Design review of a nanobody against a Gemmatimonadota response regulator

The target is a response regulator from Gemmatimonadota, possibly a single domain of it.

Target sequence: MASPTVLLVDANEDSRLIYAAALRHHGLDVVAHECCEAAVECARVQPPDIIVLALTYATGPGWTALRTLKEDPATASIPILGVSTTGLPEHRDRALAMGCAAFLVKPVPPLQLLAVARDFLEGAHAAVA

Starting nanobody, numbered sequentially along the chain: QVKLEESGGGLVQAGRSLRLSCAASEHLSNFNFLGWFRQAPGKERESVAVIITSDGSTSYADSVKGRFTISRDNAKKTLYLQMNSLKPEDTAVYYCAAFDFSKSDKLSWGQGTQVTVSS

The predicted pose of the binder on its target:
Amino acid sequence: MASPTVLLVDANEDSRLIYAAALRHHGLDVVAHECCEAAVECARVQPPDIIVLALTYATGPGWTALRTLKEDPATASIPILGVSTTGLPEHRDRALAMGCAAFLVKPVPPLQLLAVARDFLEGAHAAVA
Amino acid sequence: QVKLEESGGGLVQAGRSLRLSCAASEHLSNFNFLGWFRQAPGKERESVAVIITSDGSTSYADSVKGRFTISRDNAKKTLYLQMNSLKPEDTAVYYCAAFDFSKSDKLSWGQGTQVTVSS
Repeated sequence: MASPTVLLVDANEDSRLIYAAALRHHGLDVVAHECCEAAVECARVQPPDIIVLALTYATGPGWTALRTLKEDPATASIPILGVSTTGLPEHRDRALAMGCAAFLVKPVPPLQLLAVARDFLEGAHAAVA
Repeated sequence: QVKLEESGGGLVQAGRSLRLSCAASEHLSNFNFLGWFRQAPGKERESVAVIITSDGSTSYADSVKGRFTISRDNAKKTLYLQMNSLKPEDTAVYYCAAFDFSKSDKLSWGQGTQVTVSS
């Protein structure tokens, strides 16, 4: 009966609170961090079922965390959903190339975030076209 | 630009009740999400109770389930939190929040009201 665990990493407090509240409302456990370094350590000690990671800028701690998580065998298999305020194709392509399972552009409706997360927790629905 | 104003906080003994109110400057139906959050000293702000306005469903933090009830009066533009069987662990500043995800990823916040529960 254990709820799936989401590790939510976003420096924006309101985004953390909105998404955590919506995901918890729909039955997921959420561990939220504003700091990417703390989140990487959290993922190593208590691996979540999925990670939602803010990749807001072209460079920054989110990208370093993505690399670290995907290069460490202890966390490499955890699906990572990248979330950004910019939809530039090079940001999306980079995130996917570095191993993100999906890339979403804010504002992401909380129910959309939930649906995407559930696809990876229960298996992909990408074949629906 | 919605204005939210909380009231009803105070100092109460453990086991007693309080009712918090949050007056909004516009209709509550303008928002997809209404909620009460709290922040205890030295801790991050956490959700306490949430209403999803499209279907009226509610949810609560595990620590308050069975003791707290969120409700609203749309005619009065007011969100409520009934807090029963209060514990010292409930001591915090309580914030009312409203969100419309179609317009932003930011919550509108009230100023907060202090609730202090003495043992």

All structures and binding effects described here are computed predictions, not measurements.

The first replacement, Asp55→Val in CDR2, is predicted to weaken affinity greatly. Asp55 has no steady contact with the target, and the variant has no reliable pose, so the contacts do not explain the loss.

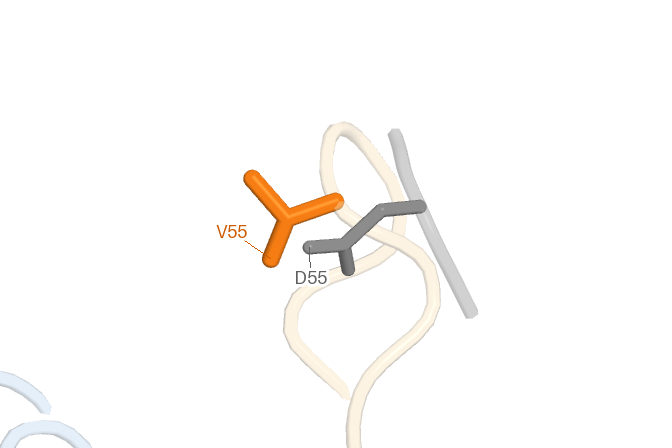
Asp55→Val, with no target residue near enough to draw; close-ups show old side chains in gray, new ones in orange and target residues in blue. Only one of the repeated predictions is pictured each time, with dashes for its possible hydrogen bonds; the description keeps to bonds found in a majority of the models.

In the Thr58→Asn variant, also in CDR2, predicted recognition of the target is poorer. Thr58 only grazes target His25, and the variant cannot be placed with confidence. So faint a contact says little about the cause.

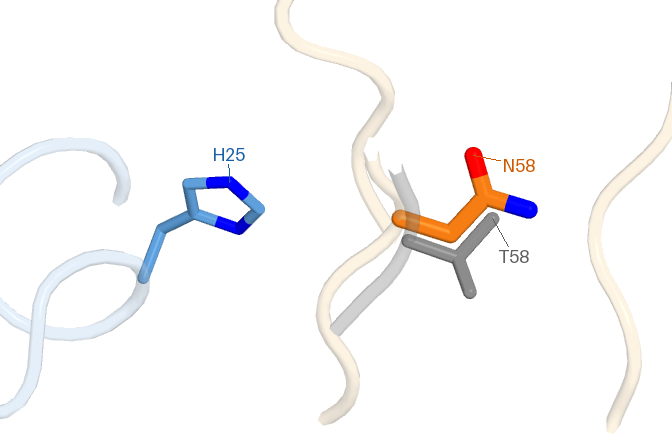
Thr58→Asn beside target His25.

Phe99→Arg in CDR3 reads as a large loss in predicted affinity. Phe99 rests against target Ile18 and Pro110, while the arginine variant finds no dependable pose. This nonpolar patch probably offers little to compensate a charged side chain.

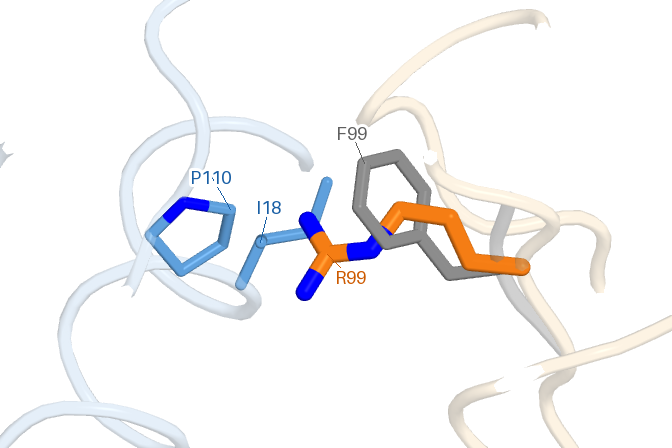
Phe99→Arg laid onto the earlier pose, with target Ile18 and Pro110.

The variant with Ser57→Ala and Ser59→Lys in CDR2 is modelled as a much weaker binder. Both serines hydrogen-bond to target His25, and Ser59 also packs against it. The variant gives up both hydroxyls and has no reliable pose, though neither replacement can be blamed alone.

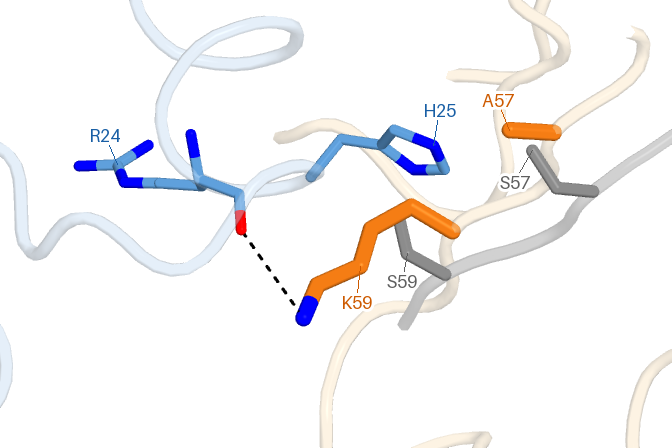
Ser57→Ala and Ser59→Lys near target Arg24 and His25.

Changing CDR3 by Phe99→Met and Leu107→Arg impairs predicted binding. Both original side chains lie against target Ile18, and the Leu107 backbone hydrogen-bonds to target Asp14. The variant's pose is uncertain. Disturbed nonpolar packing is a plausible cause, but the two effects cannot be separated.

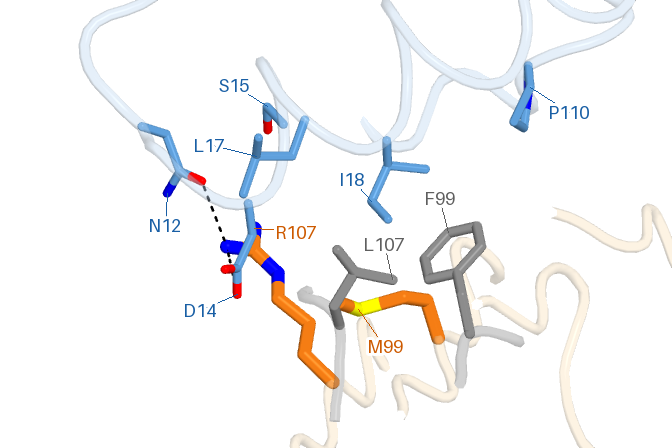
Phe99→Met and Leu107→Arg with target Asp14, Leu17, Ile18 and Pro110.

Ser104→Val in CDR3 improves predicted affinity. The serine only brushes target Pro107, whereas valine packs against both Pro107 and Lys106. Its branched hydrocarbon likely suits the proline ring and the nonpolar stem of the lysine. Next door, binder Asp105 gains packing on target Asn12 and Ser15, although it also comes near the like-charged target Asp10. This variant becomes the working design.

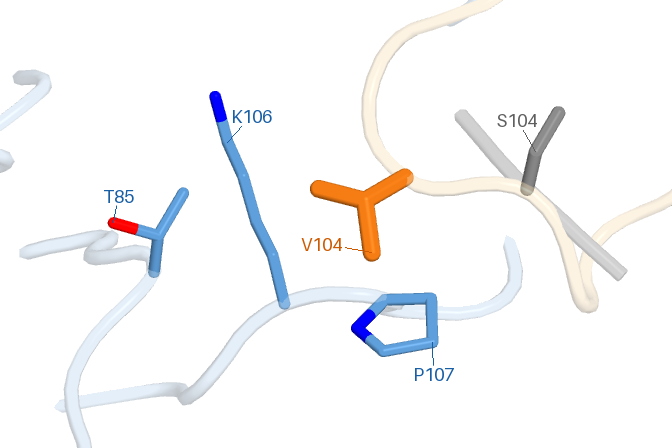
Ser104→Val with target Thr85, Lys106 and Pro107.

In the Asp105→Ser variant, predicted recognition is far poorer. Asp105 in CDR3 forms a salt bridge with target Lys106, hydrogen-bonds to Ser15 and packs against both, as well as Asn12. Serine cannot keep the charge pair and yields no dependable pose, though that does not establish the salt bridge as the cause.

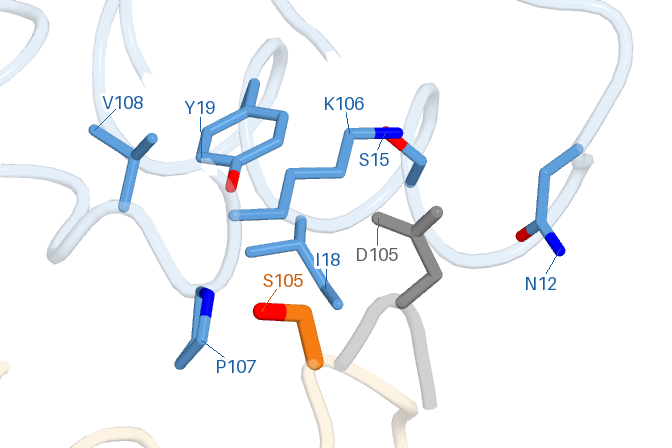
Asp105→Ser laid onto the earlier pose, with target Asn12, Ser15 and Lys106.

Ser59→Asp comes out as a large loss in computed affinity. The serine's hydrogen bond and packing with target His25 give way to an uncertain pose. A small neutral side chain seems to fit here better than a charged one, which is costly to shield from water.

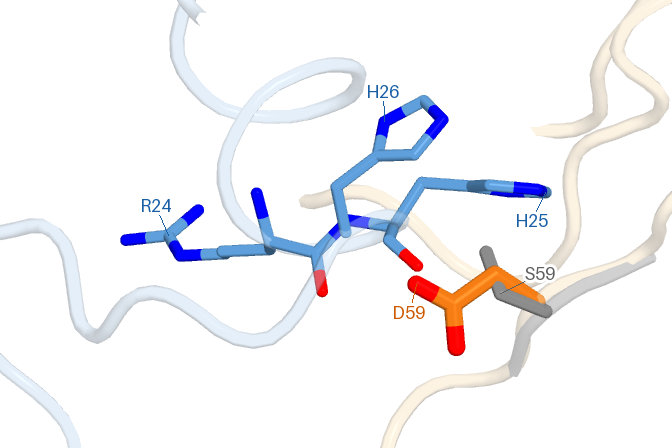
Ser59→Asp laid onto the earlier pose, with target Arg24, His25 and His26.

Built from the working design, the Val50→Arg variant is predicted to bind much more weakly. Val50 in CDR2 lightly touches target Ala21 and His25, and the variant cannot be placed reliably. There may be too little room against this helix for a long, charged side chain.

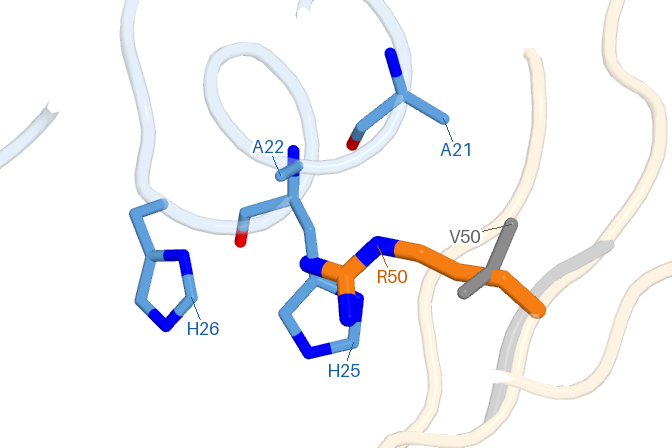
Val50→Arg laid onto the earlier pose, with target Ala21, Ala22, His25 and His26.

Changing CDR2 by Ile52→Trp enhances predicted binding. Isoleucine packs only on target His25. Tryptophan keeps that contact, adds a hydrogen bond to it and reaches Ala22, so its broad ring probably covers the helix better. Elsewhere, binder Arg45 gains a salt bridge with target Glu13, while binder Glu44 approaches the like-charged target Glu34. Binder Ser59 loses its hydrogen bond to His25, and Val104 and Asp105 each lose some packing. Trp52 joins Val104 in the working design.

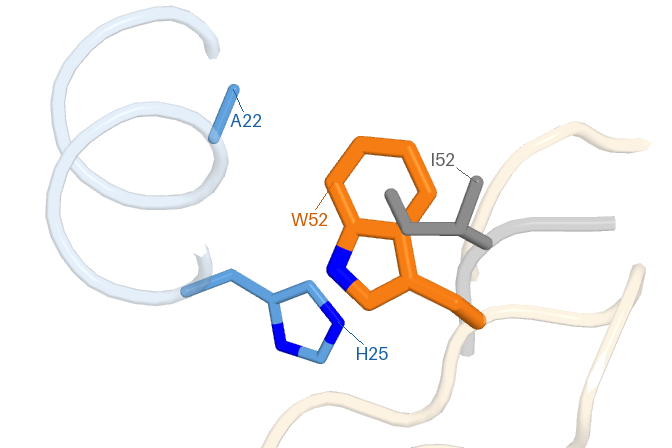
Ile52→Trp with target Ala22 and His25.

Together, Ser57→Asp and Leu107→Asp sharply weaken predicted affinity. Ser57 now only skims target His25, but Leu107 packs against target Asp14, Leu17 and Ile18. The variant has no reliable pose. A carboxylate would be ill suited to a nonpolar patch beside another aspartate, although the replacement at 57 may contribute too.

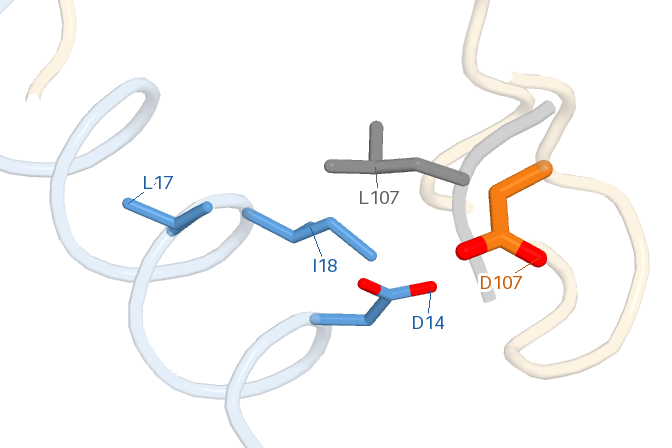
Leu107→Asp laid onto the earlier pose, with target Asp14, Leu17 and Ile18.

With Ser57→Gly and Ser59→Lys, modelled recognition is far poorer. The pose shifts, yet both positions remain in only faint contact with target His25, and Lys59 also grazes target Arg24. Two nearby positive charges might be unfavorable, as might glycine's flexibility, but these light contacts do not settle it.

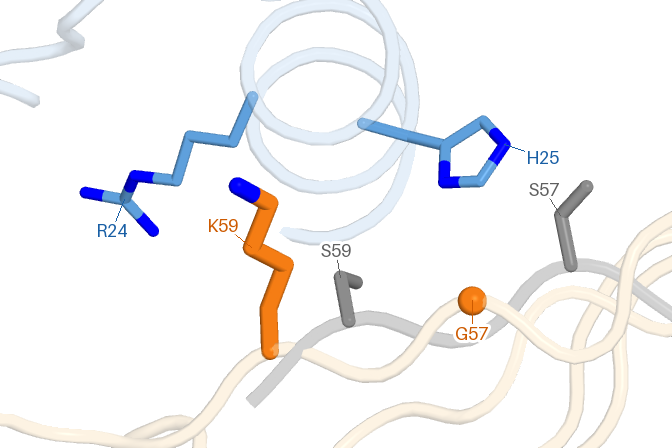
Ser57→Gly and Ser59→Lys with target Arg24 and His25.

For Leu107→Ile, the prediction is a loss in affinity. Isoleucine keeps the backbone hydrogen bond to target Asp14 and the packing on Asp14 and Ile18, but no longer packs on Leu17. The salt bridge from binder Arg45 to target Glu13 also disappears. Both side chains are nonpolar and equal in size, so the position of the branch appears to matter.

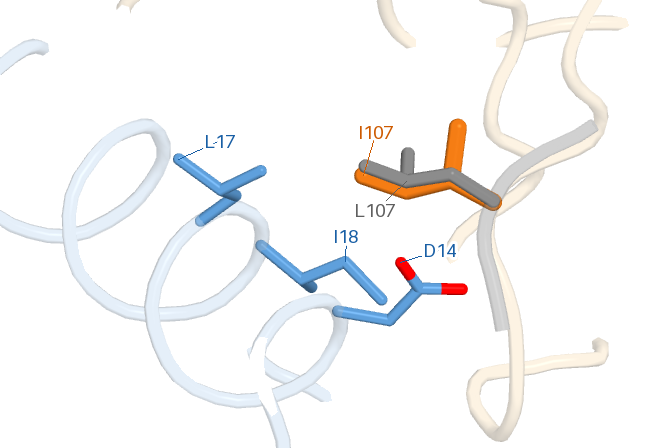
Leu107→Ile with target Asp14, Leu17 and Ile18.

The Asp105→Gly variant is modelled as neither stronger nor weaker than the working design, which keeps Asp105. The salt bridge to target Lys106 and the packing on Ser15 give way to glancing contacts with Asp14, Ser15 and Ile18. The charge pair is thus apparently dispensable in this background. The contacts do not explain why glycine is tolerated when serine, in an earlier design, is not.

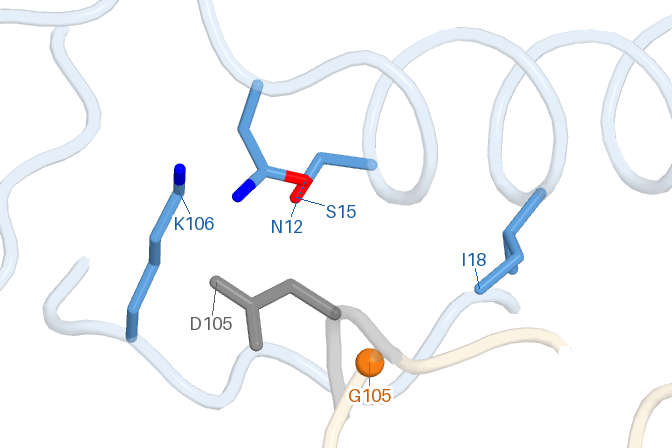
Asp105→Gly with target Asn12, Ser15, Ile18 and Lys106.

Combining Ser57→Pro in CDR2 with Ser102→Thr in CDR3 enhances predicted binding. Position 57 trades a faint contact with target His25 for one with Leu111, and position 102 has no steady contact before or after. The larger change is a shift in pose. Binder Ser47, in the framework, now packs on target Ala21 and hydrogen-bonds to His25, and Trp52 reaches target Pro110. Binder Phe33 leaves Ala21, and both the Arg45 salt bridge and the unfavorable Glu44 approach vanish. Proline may stiffen the loop in a way that favors this seating, but neither replacement is tested alone. Both enter the working design.

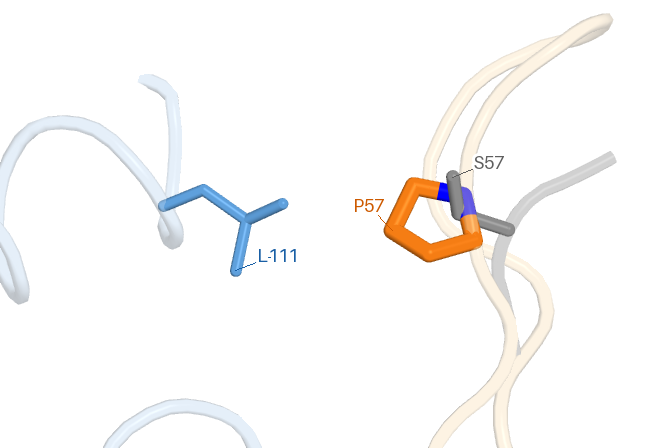
Ser57→Pro near target Leu111, with the old binder laid onto the new pose.

The pair Val50→Ile and Asp105→Leu weakens predicted affinity. Ile50 packs on target Ala21, where valine only grazed His25. Leu105 settles against target Ile18 and Tyr19, giving up the aspartate's polar bonds to Ser15 and Lys106. The pose shifts, restoring the Phe33 contact and pairing binder Glu44 with target Arg16, but Ser47 loses its hold and Trp52 leaves Pro110. The new contacts apparently do not repay the lost ones.

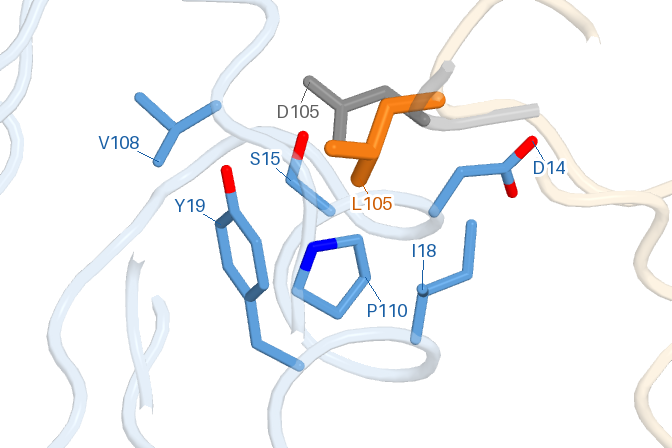
Asp105→Leu with target Ser15, Ile18 and Tyr19, the old binder laid onto the new pose.

In the variant with Trp52→Met and Asp105→Met, predicted recognition is far poorer. Trp52 spans target Ala21, Ala22, Pro110 and Leu111, while Met52 reaches only Ala22 and His25. Met105 packs on target Ile18, Tyr19, Lys106 and Pro107 without the aspartate's polar bonds. The pose shifts, and binder Ser47 and Ala61 lose their hydrogen bonds to His25. Reduced coverage at 52 plausibly contributes, although either replacement could be responsible.

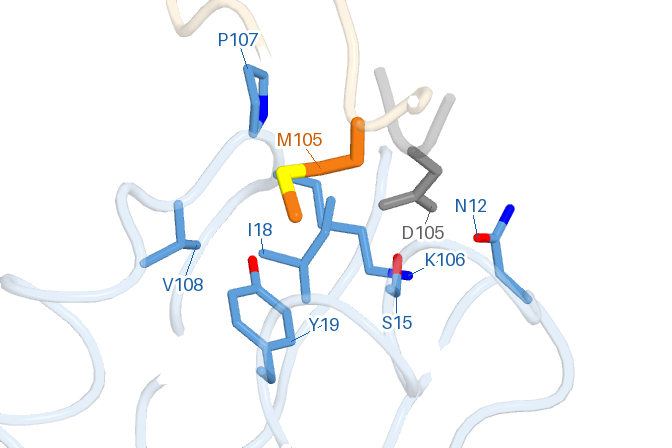
Asp105→Met with target Asn12, Ser15, Ile18, Tyr19, Lys106 and Pro107.

The best design overall carries Ile52→Trp, Ser57→Pro, Ser102→Thr and Ser104→Val. It is predicted to bind far better than the starting nanobody, with a confidently modelled interface.

Final sequence: QVKLEESGGGLVQAGRSLRLSCAASEHLSNFNFLGWFRQAPGKERESVAVIWTSDGPTSYADSVKGRFTISRDNAKKTLYLQMNSLKPEDTAVYYCAAFDFTKVDKLSWGQGTQVTVSS

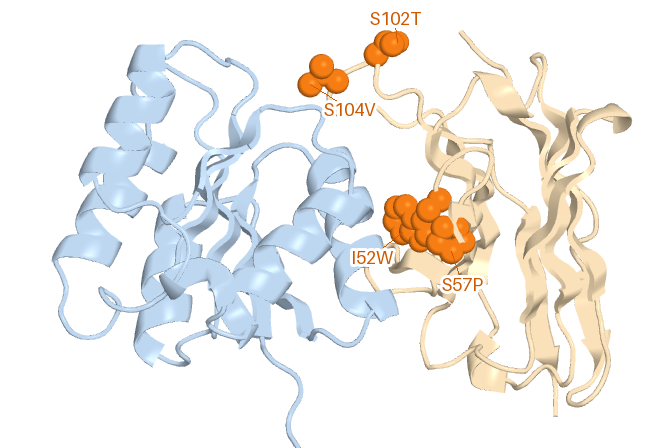
The final complex, with the target in pale blue, the binder in pale orange and side chains that differ from the start as orange spheres.

The predictions favor broad nonpolar coverage of the target's helical face and the neighboring proline-rich stretch. That means a large aromatic at binder position 52 across target Ala21, Ala22, Pro110 and Leu111, and a compact hydrophobe at 104 against Lys106 and Pro107. Binder Phe101 covers target Pro107, Pro109 and Pro110. Leucine is preferred at 107, against target Ile18, while framework Phe37, Arg45 and Trp109 enclose target Leu17. Pro57 and Thr102 are supported only as a pair.

The modelled polar anchors are target His25, held by binder Ser47, Ser59 and the Ala61 backbone, and target Asp14, held by binder Trp109 and the Leu107 backbone. Binder Asp105 suits target Ser15 and Lys106, though glycine does about as well in the one background tried. The predictions disfavor charged side chains at binder positions 50, 59 and 99 and, on evidence from paired replacements only, a charge at 107 or a bulky hydrophobe at 105. They also favor keeping Asp55 and Thr58, despite how little either touches the target.